Scientist: The target is a type II toxin-antitoxin system mRNA interferase toxin of the RelE/StbE family, from Bacteria candidate phyla.

Target sequence: MTIFYAKRFLKQYQKAPKYIHESFDERLKLFLENRSHPSLHYHPLHGPFEGKVSINVTGDWRTIFLEEKNGDLRFFAIGTHSELYK

Starting minibinder sequence: MSEEEEKREEEFDVIKMPLPGIPPFGNQEIELDDDFWLERERKGDDWEVELRSRKRLSEEEFRRLAELLREIAEGRPPAISFQELAAELYKRLR

Co-folded model of the target and the binder:
């Protein structure tokens, strides 16, 4: 399994506060252990993010990624709800 | 065409460094900008990061970037995550 991070994700991630970085790591670990964990709020997206999914990071922060058939993950964005869905 | 001709046109320079720590996520790859990206890959029982360049680096640039990469990784106990290493490198390249 390989995890890819897009340029947009890195730009948003580096601007995020430290506690978001720590939460993202914990959320990613939880997702890999149990995709269906209710605290993740895993759900498919539509519109501009069609085909991608969202999980919660913490608070109002979300991350958006693609699950490829081979099990690879591709992260596209991380940000607050209002930043991602304006 | 020979390997030398291909290397001369769009050579990738690669800076490699061990990145110790528990690797819960497998291999990782992140784009930093148009010129650089970072890869993390398992090498036997260890993990390595590679800072890859789409441009040929001068000897001074190579040394500077290798030093910077090491500085960031070693300055953060416990071991820095891959994405945090990338975020710090991204900030310093700007």
């Amino acid at each position: 399994m390989t995890i890819f991070y897009a340029k947009r994700f890195l730009k948003q991630y580096q601007k995020a506060p430290k506690y978001i970085h720590e939460s993202f790591d914990e959320r990613l670990k939880l997702f890999l252990e149990n995709r269906s964990h209710p605290s993740l709020h895993y759900h498919p997206l539509h519109g501009p993010f069609e085909g991608k999914v969202s999980i919660n990071v913490t608070g109002d922060w979300r991350t958006i990624f693609l699950e490829e058939k081979n099990g690879d993950l591709r992260f596209f964005a991380i940000g607050t709800h209002s930043e991602l869905y304006k | 065409m020979s390997e030398e001709e291909e290397k001369r046109e769009e050579e990738f320079d690669v800076i490699k460094m061990p990145l110790p720590g528990i690797p819960p996520f497998g291999n990782q790859e992140i784009e930093l900008d148009d010129d650089f990206w970072l890869e993390r890959e398992r090498k036997g029982d260890d993990w390595e990061v590679e800072l890859r360049s789409r441009k040929r680096l001068s000897e001074e640039e190579f040394r500077r970037l290798a030093e910077l990469l090491r500085e960031i990784a070693e300055g953060r106990p416990p071991a820095i995550s891959f994405q945090e290493l990338a975020a710090e490198l991204y900030k310093r390249l700007r």

Colleague: All structures and binding outcomes here are computed by a model, not measured.

Scientist: What does L32K do in the binder's third strand?

Colleague: The modelled interaction gets much weaker, so the starting design remains the incumbent. Binder L32 rests against target L10, whereas the lysine design has no reliable placement. A positive charge may be unwelcome beside this leucine, which has target K7 and K11 nearby.

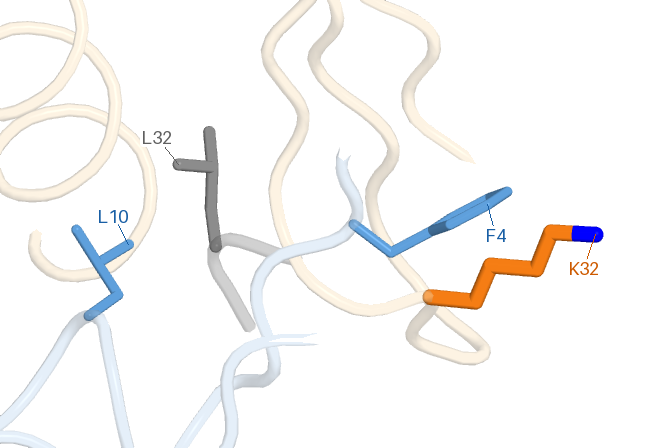
L32K near target F4 and L10, with the variant laid onto the earlier pose, the old side chain gray, the new one orange and target residues blue. Throughout, dashed lines are the polar contacts of just the one model drawn; a bond that most other predictions lack is treated as absent in the text.

Scientist: What about E39R in the fourth strand with Q83P in the second helix?

Colleague: This design is expected to be a stronger binder and becomes the incumbent. Binder position 39 makes no lasting contact either way. Q83 lies against target Y13 and hydrogen-bonds to target D25, while P83 nestles among target Y5, F9 and Y13, and binder S81 now bonds to D25. Proline plausibly suits both the aromatic patch and a helix's first turn, though neither replacement is tested alone.

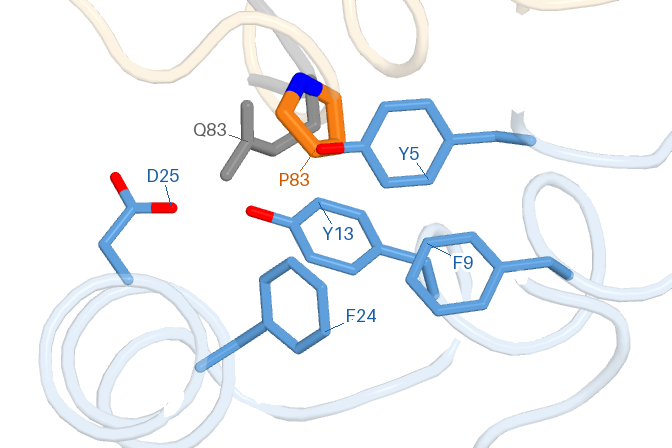
Q83P with target Y5, F9, Y13, F24 and D25.

Scientist: And L32D together with P83M?

Colleague: The modelled interaction is about unchanged, and the incumbent stays. Binder D32 gives up target L10, but M83 reaches it while keeping the aromatic contacts, and binder F36 touches it too. These gains may offset the loss. Evidently position 32 need not always be hydrophobic.

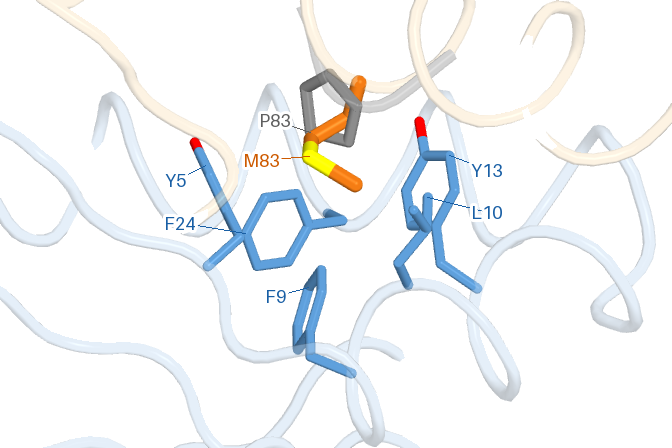
P83M with target Y5, F9, L10, Y13 and F24.

Scientist: How does I30E fare in the third strand?

Colleague: It is expected to be a far weaker binder. Binder I30 sits against target Y5 and L10, and with glutamate the model finds no convincing complex. Burying a carboxylate against those side chains probably costs too much lost hydration.

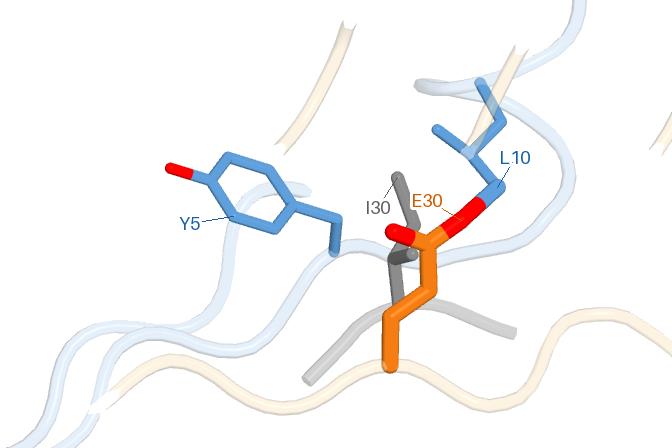
I30E with target Y5 and L10.

Scientist: Suppose we combine Q28L, E29F and D34E?

Colleague: The modelled interaction weakens sharply, leaving no dependable arrangement. In the incumbent, binder Q28 hydrogen-bonds to target Y5, E29 pairs its backbone with target I3 and Y5, and loop residue D34 forms a salt bridge with target K7. Leucine cannot make that side-chain hydrogen bond, but any of the three replacements could contribute.

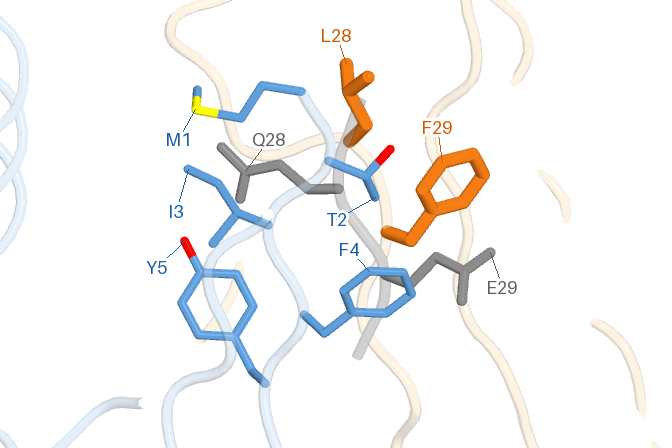
E29F and Q28L, laid onto the earlier pose, with target M1, T2, I3, F4 and Y5.

Scientist: What happens with E29A and A87P?

Colleague: A much weaker binder is predicted, with its placement uncertain. Binder E29 lies against target F4, which alanine would cover poorly, and A87 touches target Y13. Proline this far into the second helix would also remove a helical hydrogen bond. Either effect could be responsible.

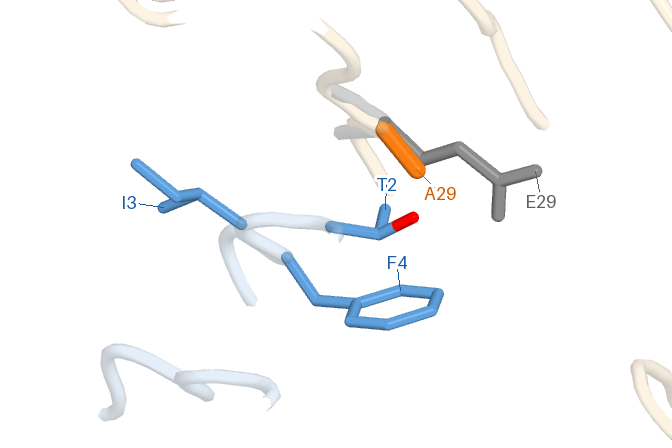
E29A with target T2, I3 and F4.

Scientist: Take N27E and D33E, both in the third strand.

Colleague: The modelled interaction gets far weaker, and the contacts don't explain why. Binder E27 keeps the asparagine's contact with target T2 and backbone bond to target I3, even adding a hydrogen bond to T2. Position 33 only grazes target K7 either way.

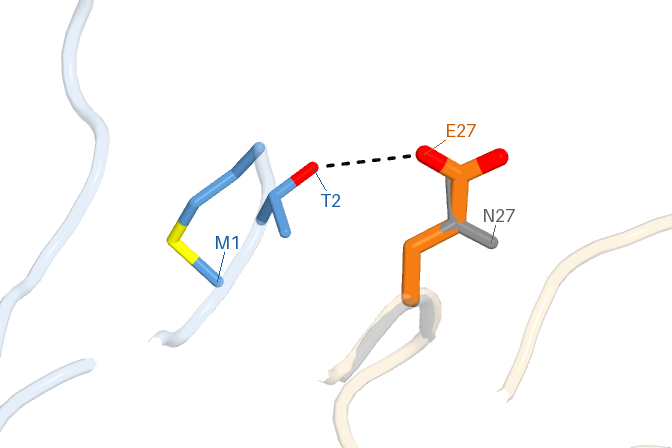
N27E with target M1 and T2.

Scientist: How about E29L with F82H?

Colleague: This design is expected to bind much more weakly and has no trustworthy pose. Binder E29 belongs to the strand pairing, and F82, in the second helix, leans on target Y5. The more polar histidine may suit that spot poorly, but its effect cannot be separated from the leucine's.

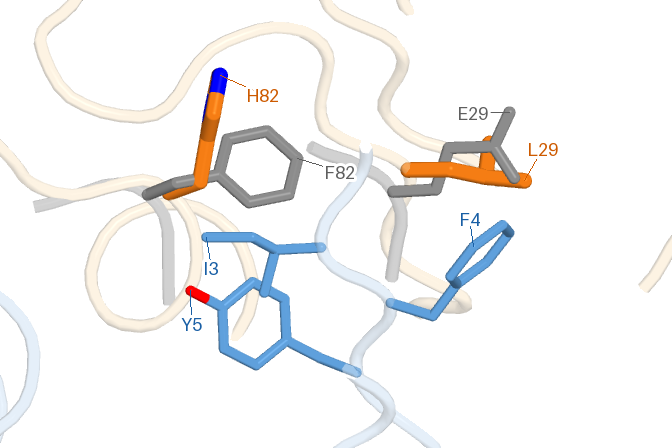
E29L and F82H with target I3, F4 and Y5.

Scientist: What does R94F do at the binder's C-terminus?

Colleague: Predicted binding hardly moves, so the incumbent stands. Neither arginine nor phenylalanine keeps in contact with the target, so the ring presumably has nothing to bury itself against.

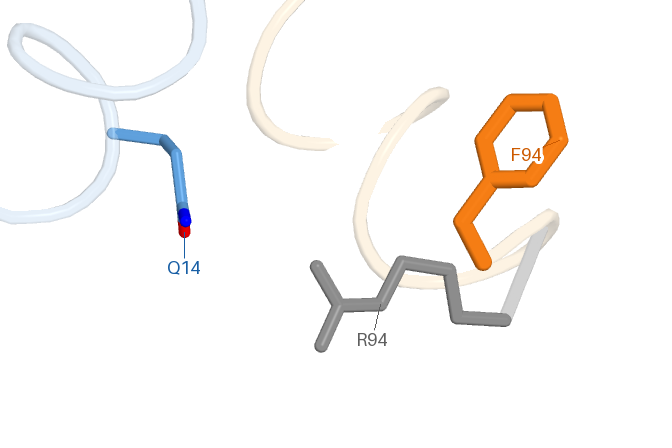
R94F with target Q14.

Scientist: And E31Q in the third strand?

Colleague: The modelled interaction gets stronger, making this the incumbent. Both binder residues form a backbone hydrogen bond with target Y5 and lie alongside target K7, so the contacts show no reason for the gain. A neutral amide of the same length may simply be easier to shield from water.

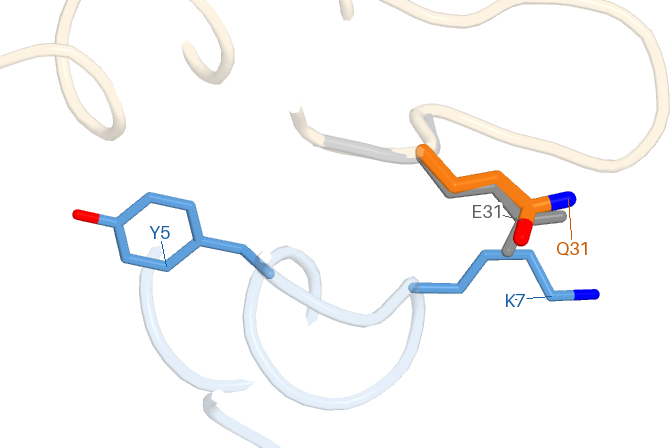
E31Q with target Y5 and K7.

Scientist: What comes of F25Y with Q31N?

Colleague: The design is expected to be a weaker binder. In the binder's loop, Y25 keeps the phenylalanine's contacts with target L28, K29 and L32 and adds a hydrogen bond to the backbone of target D25. However, the shorter N31 loses the backbone bond to target Y5, and binder P83 trades target F9 for F24. Looser strand pairing may outweigh the new bond.

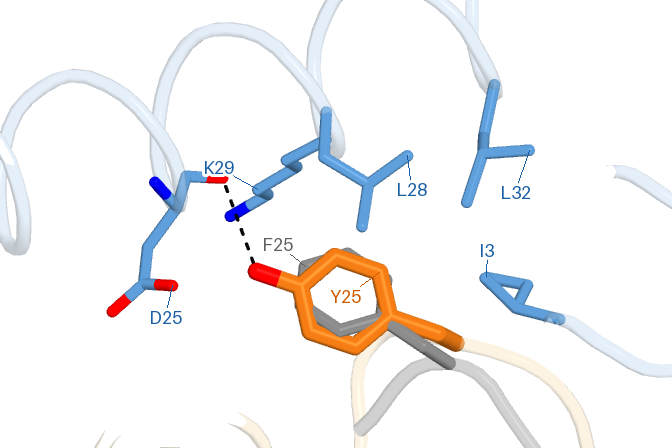
F25Y with target I3, D25, L28, K29 and L32.

Scientist: And if Q28N is paired with D34S?

Colleague: The modelled interaction becomes far weaker, with no credible docking. Binder N28 may be too short for the glutamine's hydrogen bond to target Y5, and S34 lacks the charge for the salt bridge with target K7. Their separate costs are unknown.

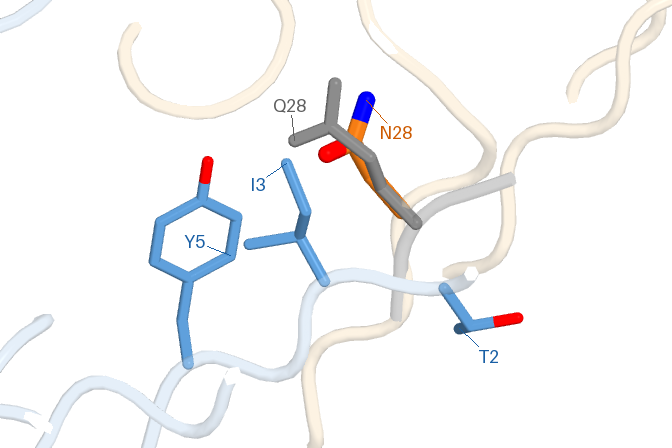
Q28N with target T2, I3 and Y5.

Scientist: What about N27A plus Q31D?

Colleague: A weaker binder is expected. Binder A27 bonds to the backbone of target M1 and I3 but no longer rests on target T2. D31 still touches target K7 yet loses the backbone bond to target Y5, as asparagine does. That suggests position 31 prefers a longer side chain, although both shorter ones come with another replacement.

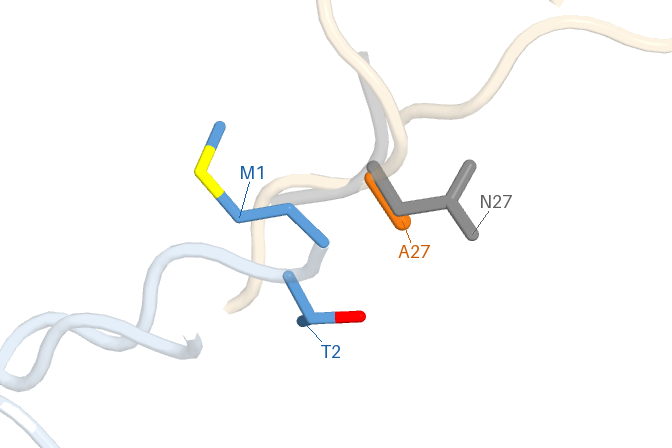
N27A with target M1 and T2.

Scientist: How do I30M, A79E and E84T fare together?

Colleague: The modelled interaction strengthens, and all three pass into the new incumbent. Binder M30 keeps target Y5 and L10 and also reaches F9, plausibly because methionine is long and flexible. In the second helix, position 84 switches its hydrogen bond from target H21 to Y13. Loop residue E79, previously out of contact, just brushes target D25. The credit belongs to the set.

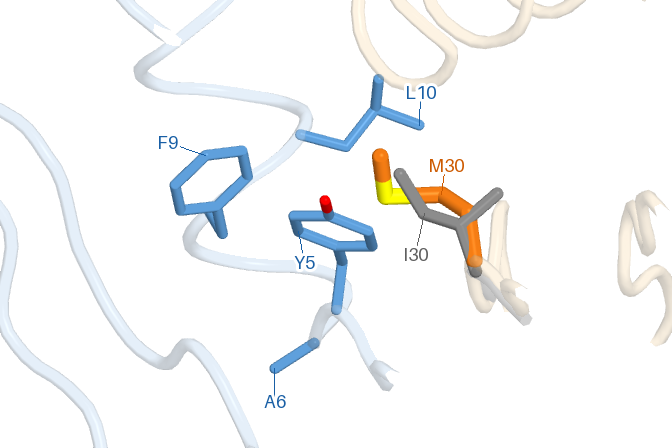
I30M with target Y5, A6, F9 and L10.

Scientist: What is the effect of E10G with K91R?

Colleague: This design is expected to be a stronger binder and takes over as the incumbent. The contacts offer no explanation. Binder position 10 is in a loop without lasting target contact, and helical position 91 only skims target Q14 as either lysine or arginine.

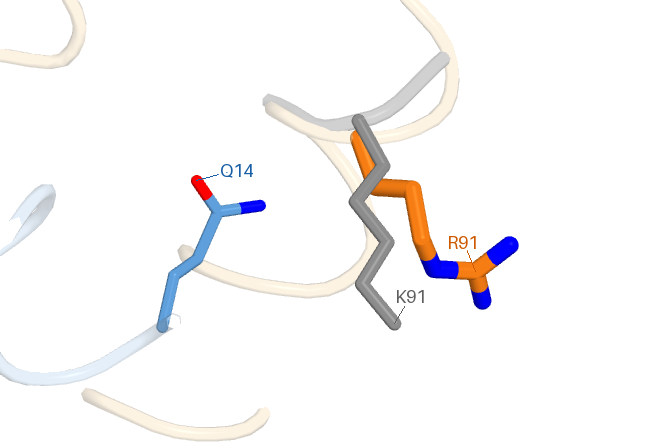
K91R with target Q14.

Scientist: And A86W in the second helix?

Colleague: The modelled interaction gets much weaker. Binder W86 presses on target L10, which alanine scarcely reaches, but M30 loses target F9, and F25 loses target I3 and D25. Despite new hydrogen bonds to D25, the bulky ring seems to push neighbouring contacts out of place.

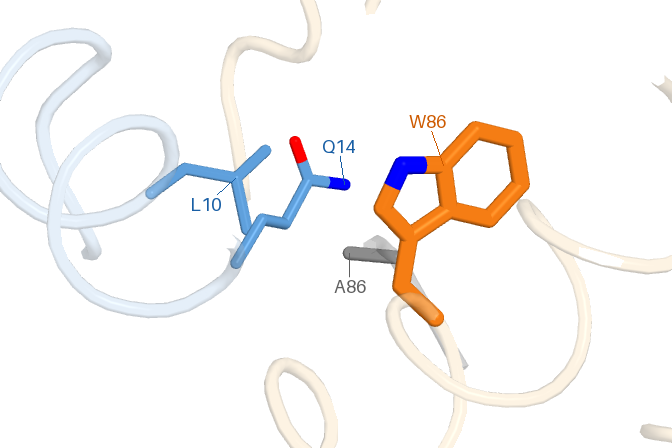
A86W with target L10 and Q14.

Scientist: What happens with D33E and T84E?

Colleague: Weaker binding is predicted. Binder position 33 still only grazes target K7. E84 keeps the threonine's hydrogen bond to target Y13 and adds one to target H21, but binder P83 loses target F9. The extra polar contact may come at the expense of hydrophobic fit.

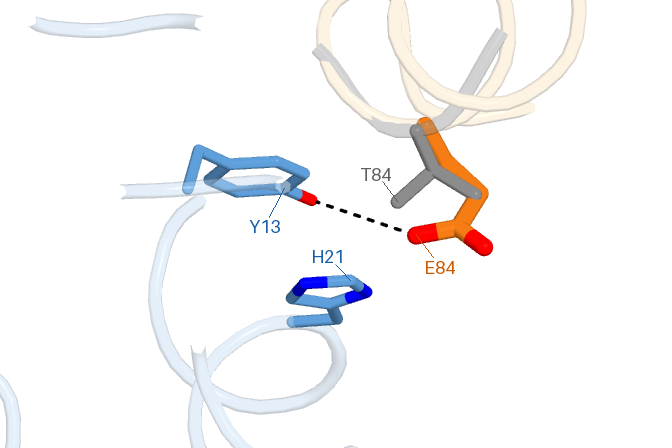
T84E with target Y13 and H21.

Scientist: And T84E with N27S?

Colleague: Here the modelled interaction also weakens. Binder S27 keeps the asparagine's contacts with target T2 and I3. E84 touches target Y13 but hydrogen-bonds to H21 instead, while P83 again loses target F9 and F25 loses target I3. The shared glutamate is a likely contributor, though it is never tested alone.

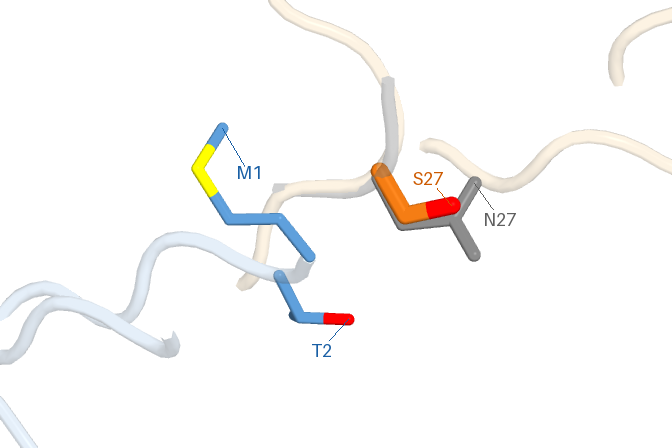
N27S with target M1 and T2.

Scientist: What about F25L, Q28H and A86L?

Colleague: This is expected to be a far weaker binder, with no settled position on the target. Binder F25 spans target I3, D25, L28, K29 and L32, a surface leucine may underfill. H28 may miss the glutamine's bond to target Y5, and L86 adds bulk near target L10. No single cause stands out.

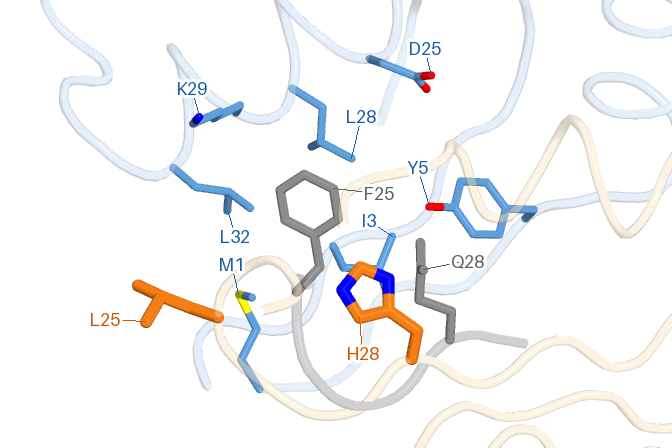
F25L and Q28H with target M1, I3, Y5, D25, L28, K29 and L32.

Scientist: Which design comes out best overall?

Colleague: The incumbent carrying E10G, I30M, E31Q, E39R, A79E, Q83P, E84T and K91R. It is expected to be a far stronger binder than the starting design, and its interface is modelled with confidence.

Final sequence: MSEEEEKREGEFDVIKMPLPGIPPFGNQEMQLDDDFWLRRERKGDDWEVELRSRKRLSEEEFRRLAELLREIAEGRPPEISFPTLAAELYRRLR

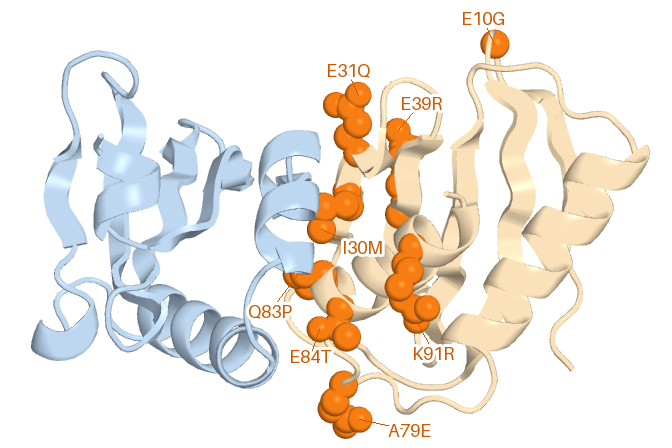
The final complex, with the target pale blue, the binder pale orange and side chains that differ from the start as orange spheres.

Scientist: So what does this target want from a binder?

Colleague: The predictions favor a strand that pairs with the backbone of target I3 and Y5 through binder positions 27, 29 and 31, with glutamine preferred at 31. They also favor hydrophobic cover for target Y5, F9, L10 and Y13, supplied by binder M30, L32, F82, P83 and Y90, while the ring of binder F25 lies across target L28, K29 and L32.

Around that core, the favored polar contacts run from binder Q28 to target Y5, D34 to target K7, S81 to target D25 and T84 to target Y13. Binder N27 and E29 also seem worth keeping, though these preferences come from combined replacements.

The clearest things to avoid in the binder are a buried charge at 30, lysine at 32 and a bulky ring at 86. Shorter side chains at 31 and glutamate at 84 look unfavorable too, with less certainty. The predictions favor keeping strand pairing and hydrophobic fit intact over adding hydrogen bonds at their edges.